The target is a DUF3486 family protein from Nitrospirales. Its binding site is mostly helical, with exposed hydrophobic side chains bordered by charged residues and short loops.

Target sequence: MSGKTSLAPKNRKRKTEGPSTPRFVPGLGDLVDRLTVDQLKEAFHESIRTAVRTEIADLEHDIDGWADRHQIKMSGRNVRIIIVLAQINYEIWMCKEGMMAEPNRYDQWLRRAHQLNGIRNQMKNLLLAVVQSGTRVCRASNVSVDDLKDWNIQL

Starting minibinder, 74 residues: MKFPFKLTLEEAFFLAEVFGDFFDDEEDVEFLKELFNAVGFSDDEFVEYLEENLADDNPVAKRFIERYKKRKKK

Co-folded model of the target and the binder:
């Protein structure tokens, strides 16, 4: 886990070359998503902590670069979206643990995994839309997707 | 414990993609191997899947692959 492999395919392991343009161009949603997962790994997984901290530093650097290049302004709604994404990723981790512990409930765990992953992808897409719609006025309306109904969260 | 109904190939790939981001020990990788075996993958085919899809981003998967290859070659 060199920290760069999660962000771009082949040359993510080299940190200082190609300074202004990464070779793989993940969206902000992907970068933040990986950061929320790595934060769980740093907090709870001692055996991989050193490698995870390296990847976290690379993700922080790349997020900063995205923010500068796209002149991103952090809103309270964007902060809330990030918080939901972090919570969803914790729930996906617990879903994995639940399926391993109770494989006889496979179909129930699988349905939950689909629901949580749907919400995860919607949060990532909302973060991507912020970048693409940098001049748009974002309506203060609920973001509603089928998986959010079961999660009981309105954005 | 065995799963109560037939797992599909699509389900195994879905779970590999979704849960693979959260693997933190080799027990997690072994669980995924059992899912792939249940849908007809040999251990060799599963390890090939890991190499192509998870190993670059997952040090636990890398360790699993390395140990598997040592046992098989030795």
């Amino acid at each position: 886990m060199s920290g760069k492999t999660s962000l771009a395919p082949k040359n993510r392991k080299r940190k200082t070359e190609g300074p202004s343009t990464p070779r793989f161009v993940p969206g902000l949603g992907d970068l933040v998503d990986r950061l929320t997962v790595d934060q769980l790994k740093e907090a709870f997984h001692e055996s991989i902590r050193t490698a995870v901290r390296t990847e976290i530093a690379d993700l922080e650097h790349d997020i900063d670069g995205w923010a500068d290049r796209h002149q991103i302004k952090m809103s309270g709604r964007n902060v809330r979206i990030i918080i939901v994404l972090a919570q969803i990723n914790y729930e996906i981790w617990m879903c994995k643990e639940g399926m391993m512990a109770e494989p006889n409930r496979y179909d129930q765990w699988l349905r939950r995994a689909h629901q949580l992953n749907g919400i995860r992808n919607q949060m990532k897409n909302l973060l991507l839309a912020v970048v693409q719609s940098g001049t748009r006025v974002c309506r203060a309306s609920n973001v509603s997707v089928d998986d959010l109904k079961d999660w009981n969260i309105q954005l | 414990m065995k799963f109560p109904f037939k797992l599909t190939l699509e389900e195994a790939f879905f779970l590999a993609e979704v849960f693979g981001d959260f693997f933190d020990d080799e027990e997690d990788v072994e669980f995924l191997k059992e899912l792939f075996n249940a849908v007809g993958f040999s251990d060799d085919e599963f390890v090939e899947y890991l190499e192509e899809n998870l190993a670059d981003d997952n040090p636990v998967a890398k360790r699993f692959i390395e140990r598997y290859k040592k046992r098989k070659k030795k």

Binder helix 1 lays F14, L15, V18, F19 and F22 across a target surface that includes I92, W93, K96, M99, L110 and A113. Binder helix 2 meets target K96, M99 and M100, and the binder's N-terminal loop lies beside target P103 and Y106. All structures and binding changes are computed by a model that evaluates predicted interfaces; none is measured. Each variant is compared with the parent sequence, the best design up to that point.

D24V is predicted to boost binding. In the loop after binder helix 1, the aspartate hydrogen-bonds to target H45 and forms a salt bridge with K96, but also lies near the like charge of target E97. Valine instead packs against target K41, H45, I48 and W93, as the pose shifts and some contacts with target N104 and Y106 lapse. Covering this hydrophobic patch and relieving the repulsion probably outweigh the lost polar bonds. This variant becomes the parent sequence.

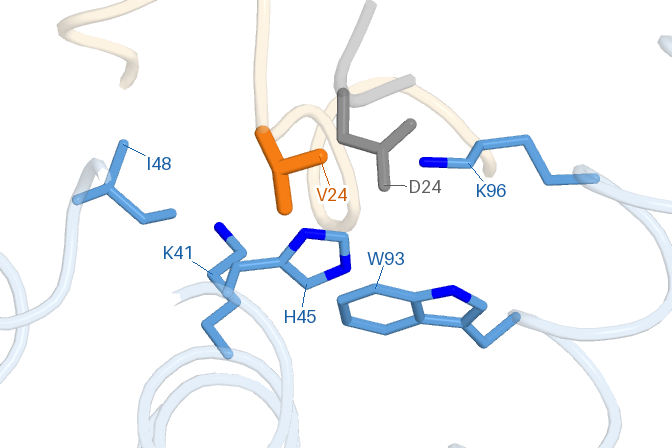
D24V is shown with the old side chain in gray, the new one in orange, and target K41, H45, I48, W93 and K96 in blue. Dashes in these pictures mark polar contacts in a single prediction; the text counts only contacts that most of the models share.

With F3M/D21N/F22I, the modelled interface deteriorates sharply. Methionine in the N-terminal loop loses target P103. In helix 1, asparagine escapes the repulsion from target D33 but gives up the salt bridge to R120, while isoleucine loses target N89 and the backbone hydrogen bond to K96. Lost charge pairing and a less completely filled pocket are plausible causes, though their effects cannot be separated.

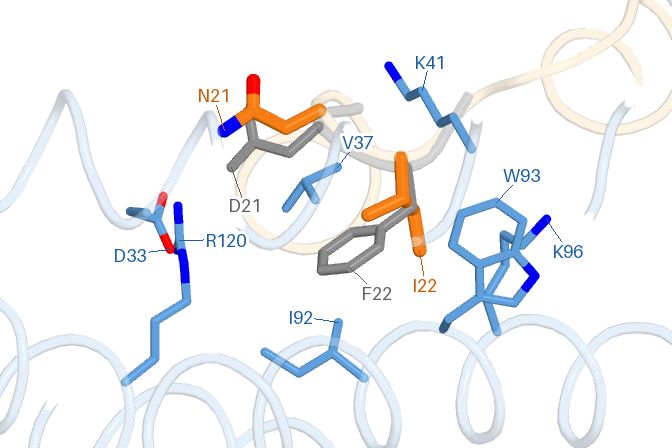
F22I and D21N are shown with target D33, V37, K41, I92, W93, K96 and R120.

D28A/F31H/N53R is predicted to be strongly deleterious. The binder cannot be placed reliably, so its new contacts are unknown. In the parent sequence, D28 of helix 2 pairs with target K96 and binder F31 covers target M99 and M100, whereas N53 in helix 3 makes no lasting contact. The helix 2 mutations are thus the likelier causes.

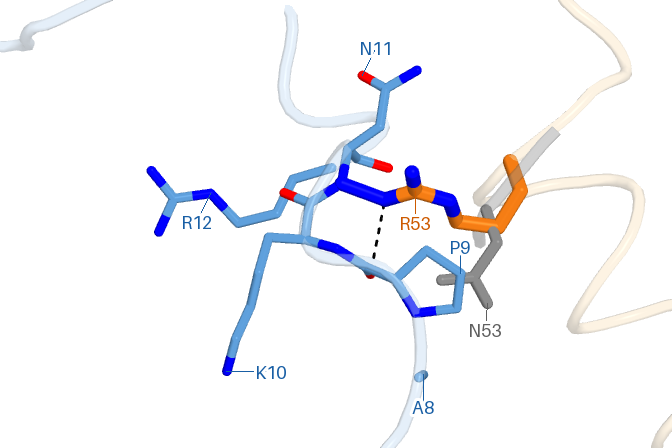
N53R is shown with target A8, P9, K10, N11 and R12.

For E11R/F14L/F31L, predicted affinity decreases greatly. Arginine in helix 1 loses the glutamate's contact with target L110. Binder F14 spans target L110, A113, H114 and N117, of which leucine keeps only H114, and binder L31 reaches target M100 but not M99. Reduced hydrophobic coverage may explain the decline, although the charge reversal could also contribute.

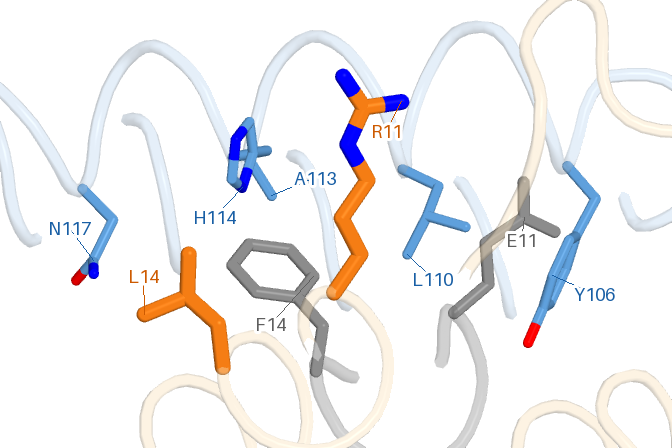
F14L and E11R appear beside target Y106, L110, A113, H114 and N117.

F23Y is predicted to diminish binding. This loop phenylalanine only grazes target K41 and K96. Tyrosine settles against K96, while neighbouring binder F22 loses its own packing on that lysine. The exchange may be a poor one, even with a new contact between binder E27 and target M100.

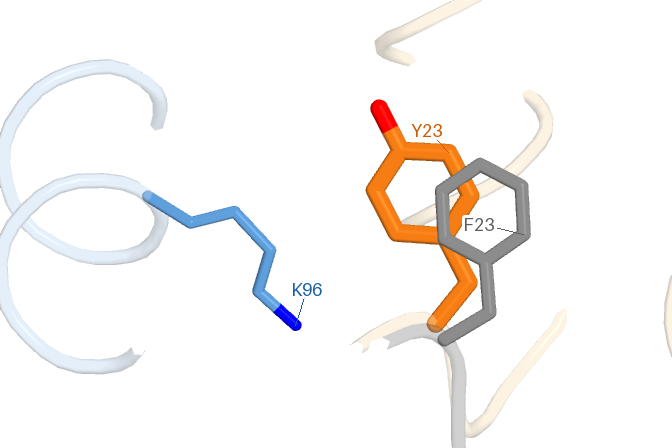
F23Y is shown next to target K96.

F14Y is predicted to be deleterious. The tyrosine keeps target H114 and hydrogen-bonds to N117, but no longer rests on L110 or A113. This part of helix 1 appears to gain more from a nonpolar ring seated on those target residues than from an added polar bond.

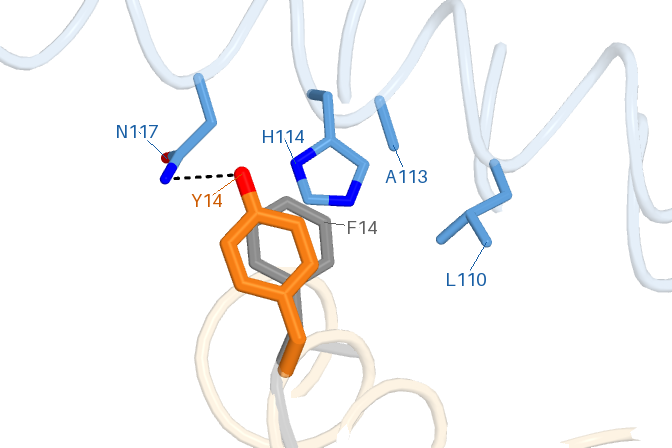
F14Y is shown with target L110, A113, H114 and N117.

S42T leaves predicted affinity essentially unchanged. Neither serine nor threonine at this binder loop position engages the target steadily, and contacts gained elsewhere with target N104 and M100 bring no clear advantage. The parent sequence still carries only D24V.

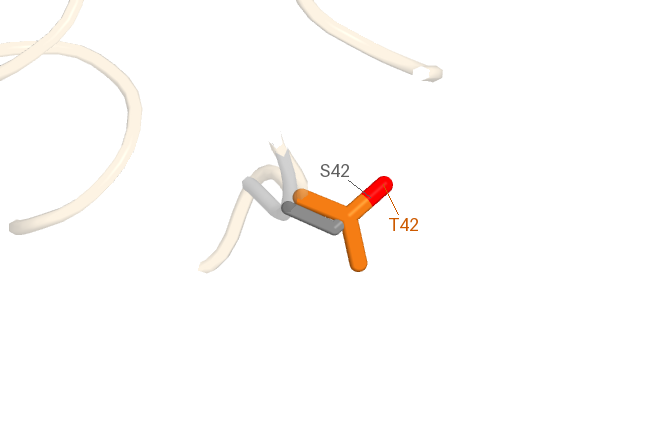
S42T is shown with no target residue near enough to draw.

V18L/V24S/F31L is predicted to diminish binding substantially. In helix 1, L18 extends beyond target N117 to I92 and A113, while binder F19 loses target A113. Binder L31 keeps both target methionines. Serine hydrogen-bonds to target H45 but abandons K41, I48 and W93. Uncovering that patch is a plausible cost, in line with D24V, but no mutation is isolated here.

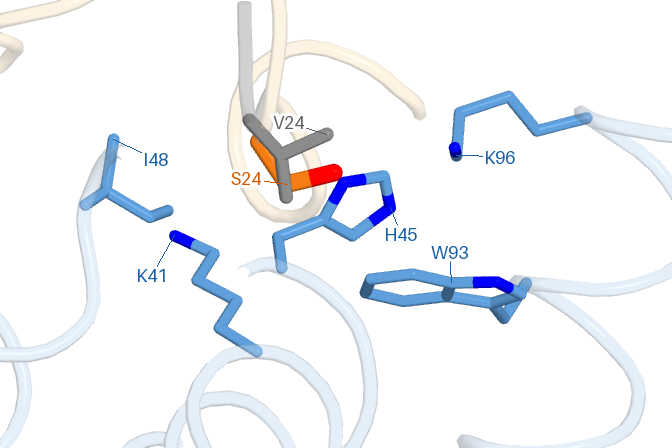
V24S appears with target K41, H45, I48, W93 and K96.

F22Y is predicted to be neutral and is not retained. Either ring on helix 1 nestles among target V37, N89, I92, W93 and K96, and tyrosine adds a hydrogen bond to N89. The pocket seems to accommodate a hydroxyl, whose bond may only repay the cost of removing it from water.

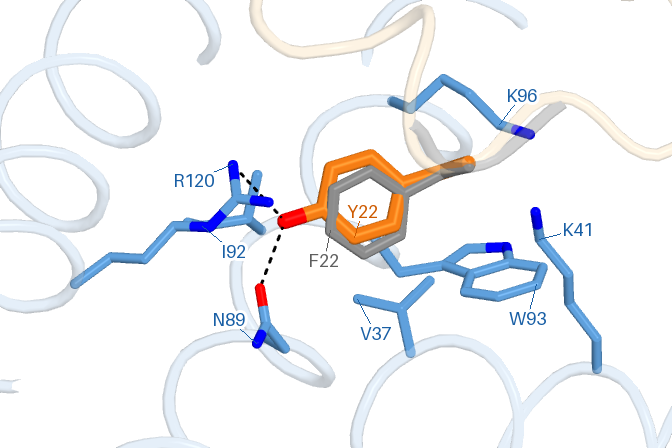
F22Y is shown among target V37, K41, N89, I92, W93, K96 and R120.

With F31V, predicted affinity decreases steeply. The phenylalanine on helix 2 lies across target M99 and M100, whereas valine scarcely reaches M100. Binder F22 and V24 also lose packing against target K96 and K41, respectively. Methionines pack well against aromatic rings, and valine is probably too short to substitute, besides being less suited to a helix.

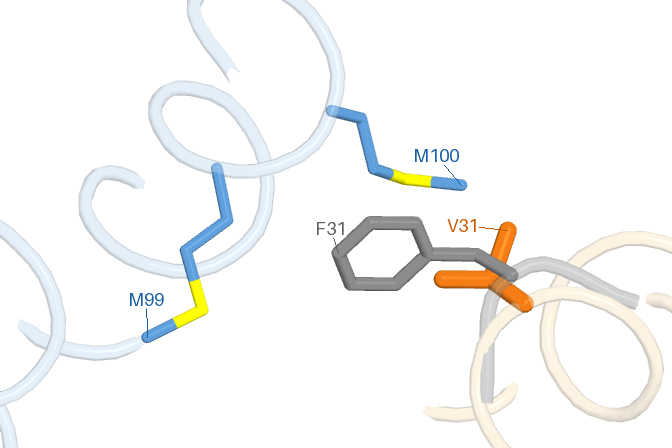
F31V is shown opposite target M99 and M100.

M1V makes little difference to the modelled interface. The binder's terminal methionine has no stable partner, while valine touches target P103. A contact at a presumably mobile chain end may be worth little, and the mutation is not carried forward.

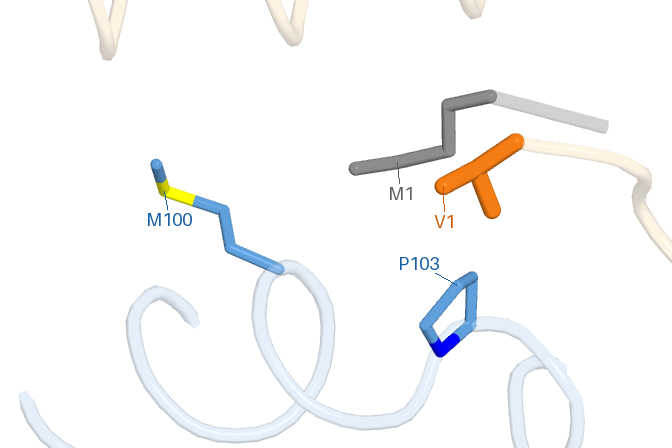
M1V appears with target M100 and P103.

D21I/F41N/D57Q is predicted to be highly deleterious. Isoleucine in helix 1 packs against target V37 but cannot pair with R120. In the binder's loops, glutamine replaces the salt bridge to target R34 with a hydrogen bond, and asparagine loses a marginal contact with target S6. The lost charge pairs offer a likely explanation, though removing F41 could also disturb the binder's own fold.

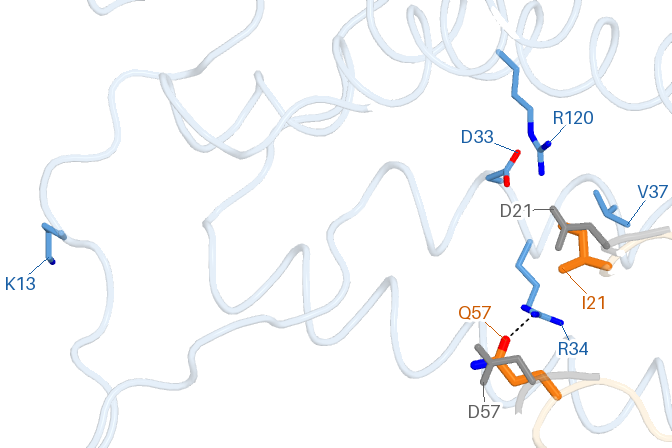
D21I and D57Q are shown with target K13, D33, R34, V37 and R120.

For M1K/F3V/E52D, predicted affinity increases. Valine in the N-terminal loop meets target P103 and N104, where phenylalanine meets only P103. Binder F5 now rests on target P103 and Y106 and binder D28 on target M100, while binder L7 leaves target Y106. Neither binder K1 nor D52 in helix 3 holds a steady contact, which suggests that the smaller residue at position 3 helps the loop settle. All three mutations join D24V in the parent sequence.

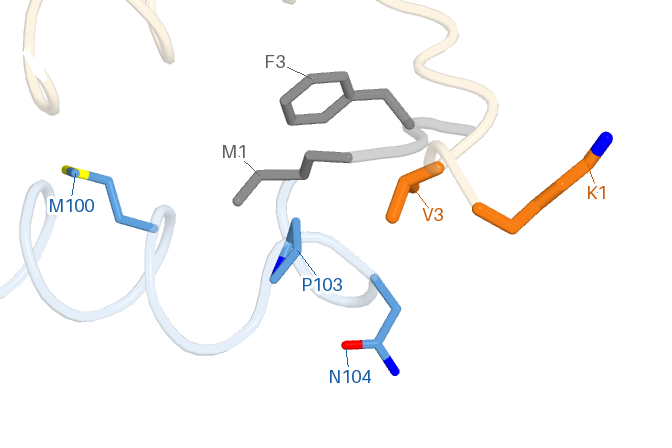
F3V and M1K are shown beside target M100, P103 and N104.

The reversion V3F is predicted to diminish binding. Phenylalanine keeps target P103 but loses N104, and the pose shifts, returning binder L7 and E11 to target Y106. Because binder K1 and D52 remain, this comparison isolates position 3 and supports a contribution from valine, perhaps through a closer fit to the target loop. The parent sequence keeps V3.

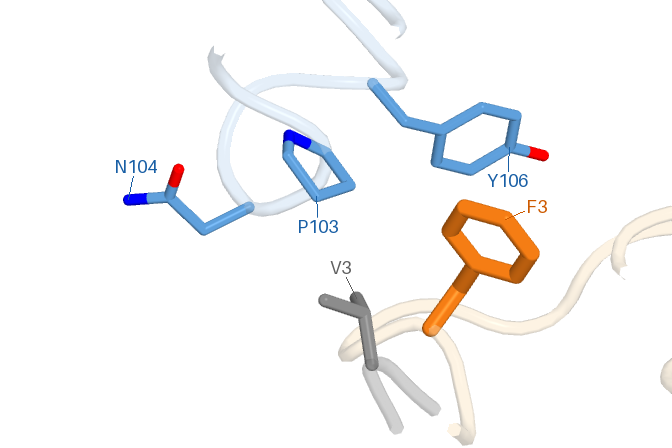
V3F is shown with target P103, N104 and Y106.

F19Y leaves the modelled interface about as favorable as before. On helix 1, tyrosine preserves packing with target C95, K96 and M99 and hydrogen-bonds to the C95 backbone, but loses A113. Gain and loss appear to cancel, and the binder retains F19.

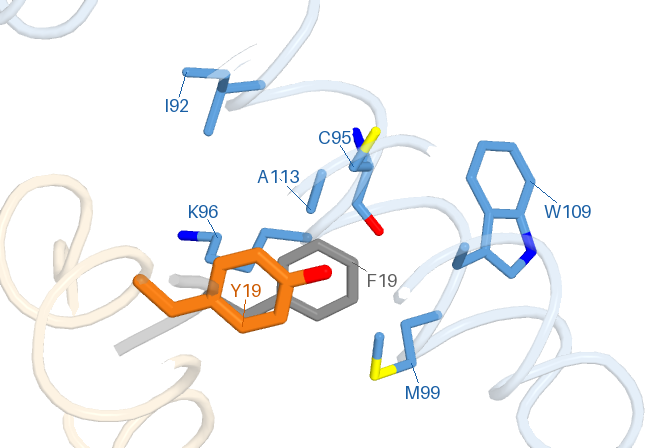
F19Y appears among target I92, C95, K96, M99, W109 and A113.

With F31Y, the modelled interface deteriorates. The ring still covers target M99 and M100, but binder D28 loses target M100 and binder F5 loses target P103. The ring's own contacts do not explain the result, although a hydroxyl without a target partner may be unwelcome on this nonpolar surface.

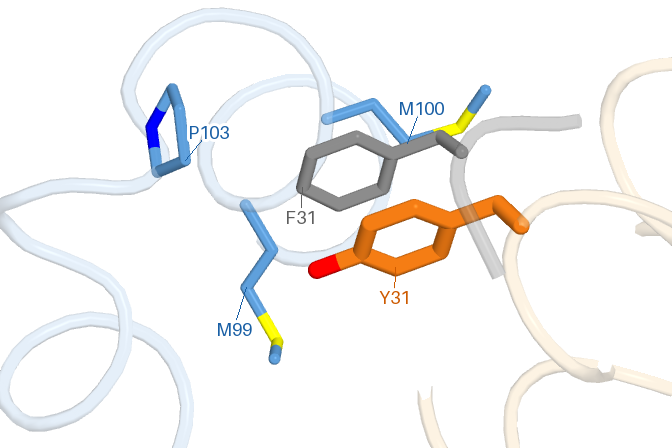
F31Y is shown with target M99, M100 and P103.

F14Q/F23E/F31L is predicted to diminish binding severely. No dependable arrangement of the complex emerges, so only the former contacts can be interpreted. The mutations remove the rings covering target L110 and A113 and target M99 and M100, and put a charge in the loop after binder helix 1. Weakening both hydrophobic patches together may leave too little to anchor the binder.

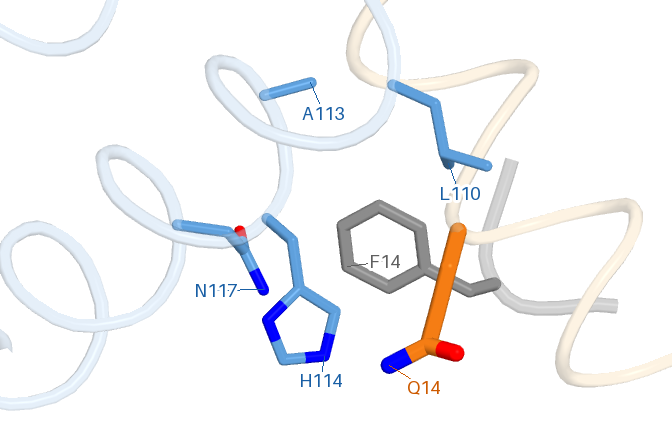
F14Q is overlaid on the parent sequence's pose, with target L110, A113, H114 and N117.

E11M is predicted to be deleterious. Methionine on helix 1 touches target L110 as glutamate does, but the pose shifts: binder V3 leaves target P103 and N104, and binder F5 leaves target P103. The more hydrophobic side chain finds no new partner, and the cost probably lies in unseating the N-terminal loop.

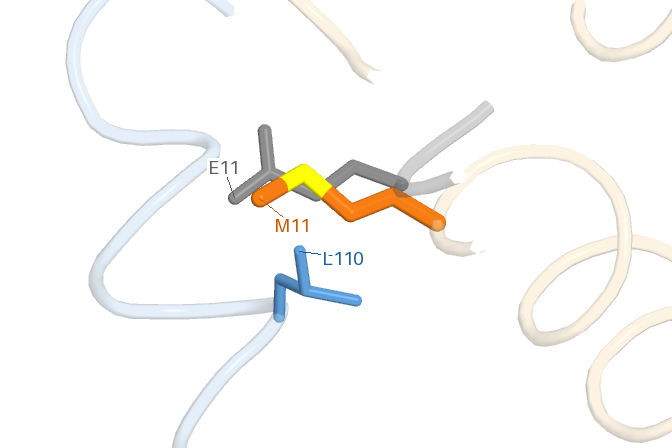
E11M is shown beside target L110.

F5Y is predicted to be neutral. Tyrosine in the N-terminal loop stays against target Y106 but loses P103. Meanwhile, binder L7 regains target Y106 and binder D28 leaves target M100. These rearrangements seem to balance, and the mutation is not kept.

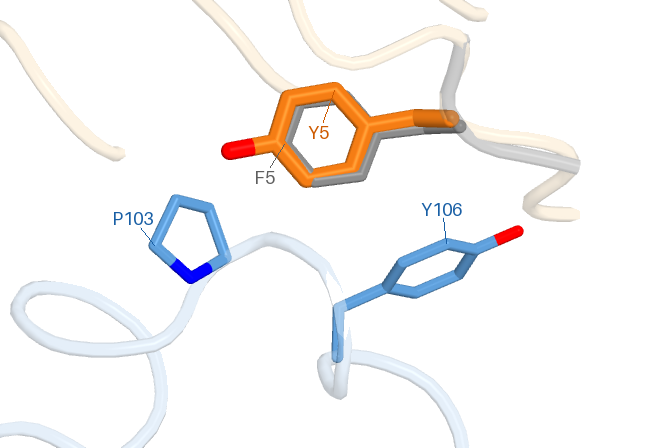
F5Y appears with target P103 and Y106.

The best design overall is M1K/F3V/D24V/E52D, whose modelled interface improves greatly on that of the starting design and is predicted with confidence.

Final sequence: KKVPFKLTLEEAFFLAEVFGDFFVDEEDVEFLKELFNAVGFSDDEFVEYLEDNLADDNPVAKRFIERYKKRKKK

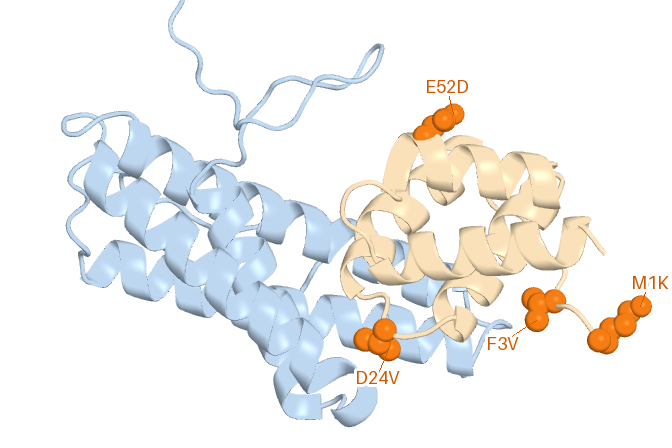
The whole final complex is shown with the target in pale blue, the binder in pale orange and the side chains that differ from the start as orange spheres.

Against this target, the predictions favor a hydrophobic binder face built around F14, F19, F22 and F31, supported by L15 and V18. Phenylalanine is the best of the residues tried at position 14, over target L110 and A113, and at position 31, over target M99 and M100. Binder positions 19 and 22 accept phenylalanine or tyrosine, whose hydroxyl finds a hydrogen-bond partner at both, and loop position 5 also takes either ring. Compact nonpolar side chains are favored at two binder loop positions: V24 against target H45, I48 and W93, and V3 against target P103 and N104.

Around this face, the predictions favor keeping binder E11, along with acidic residues at binder positions 21, 28 and 57, opposite target R120, K96 and R34, respectively. The evidence for those salt bridges comes only from combined mutations. The changes they disfavor are shrinking the central aromatic side chains, most clearly at position 31, placing tyrosine at position 14, 23 or 31, and leaving a charged or probably even a small polar residue at position 24. In these models, an added hydrogen bond brings no net gain when it comes at the expense of hydrophobic packing.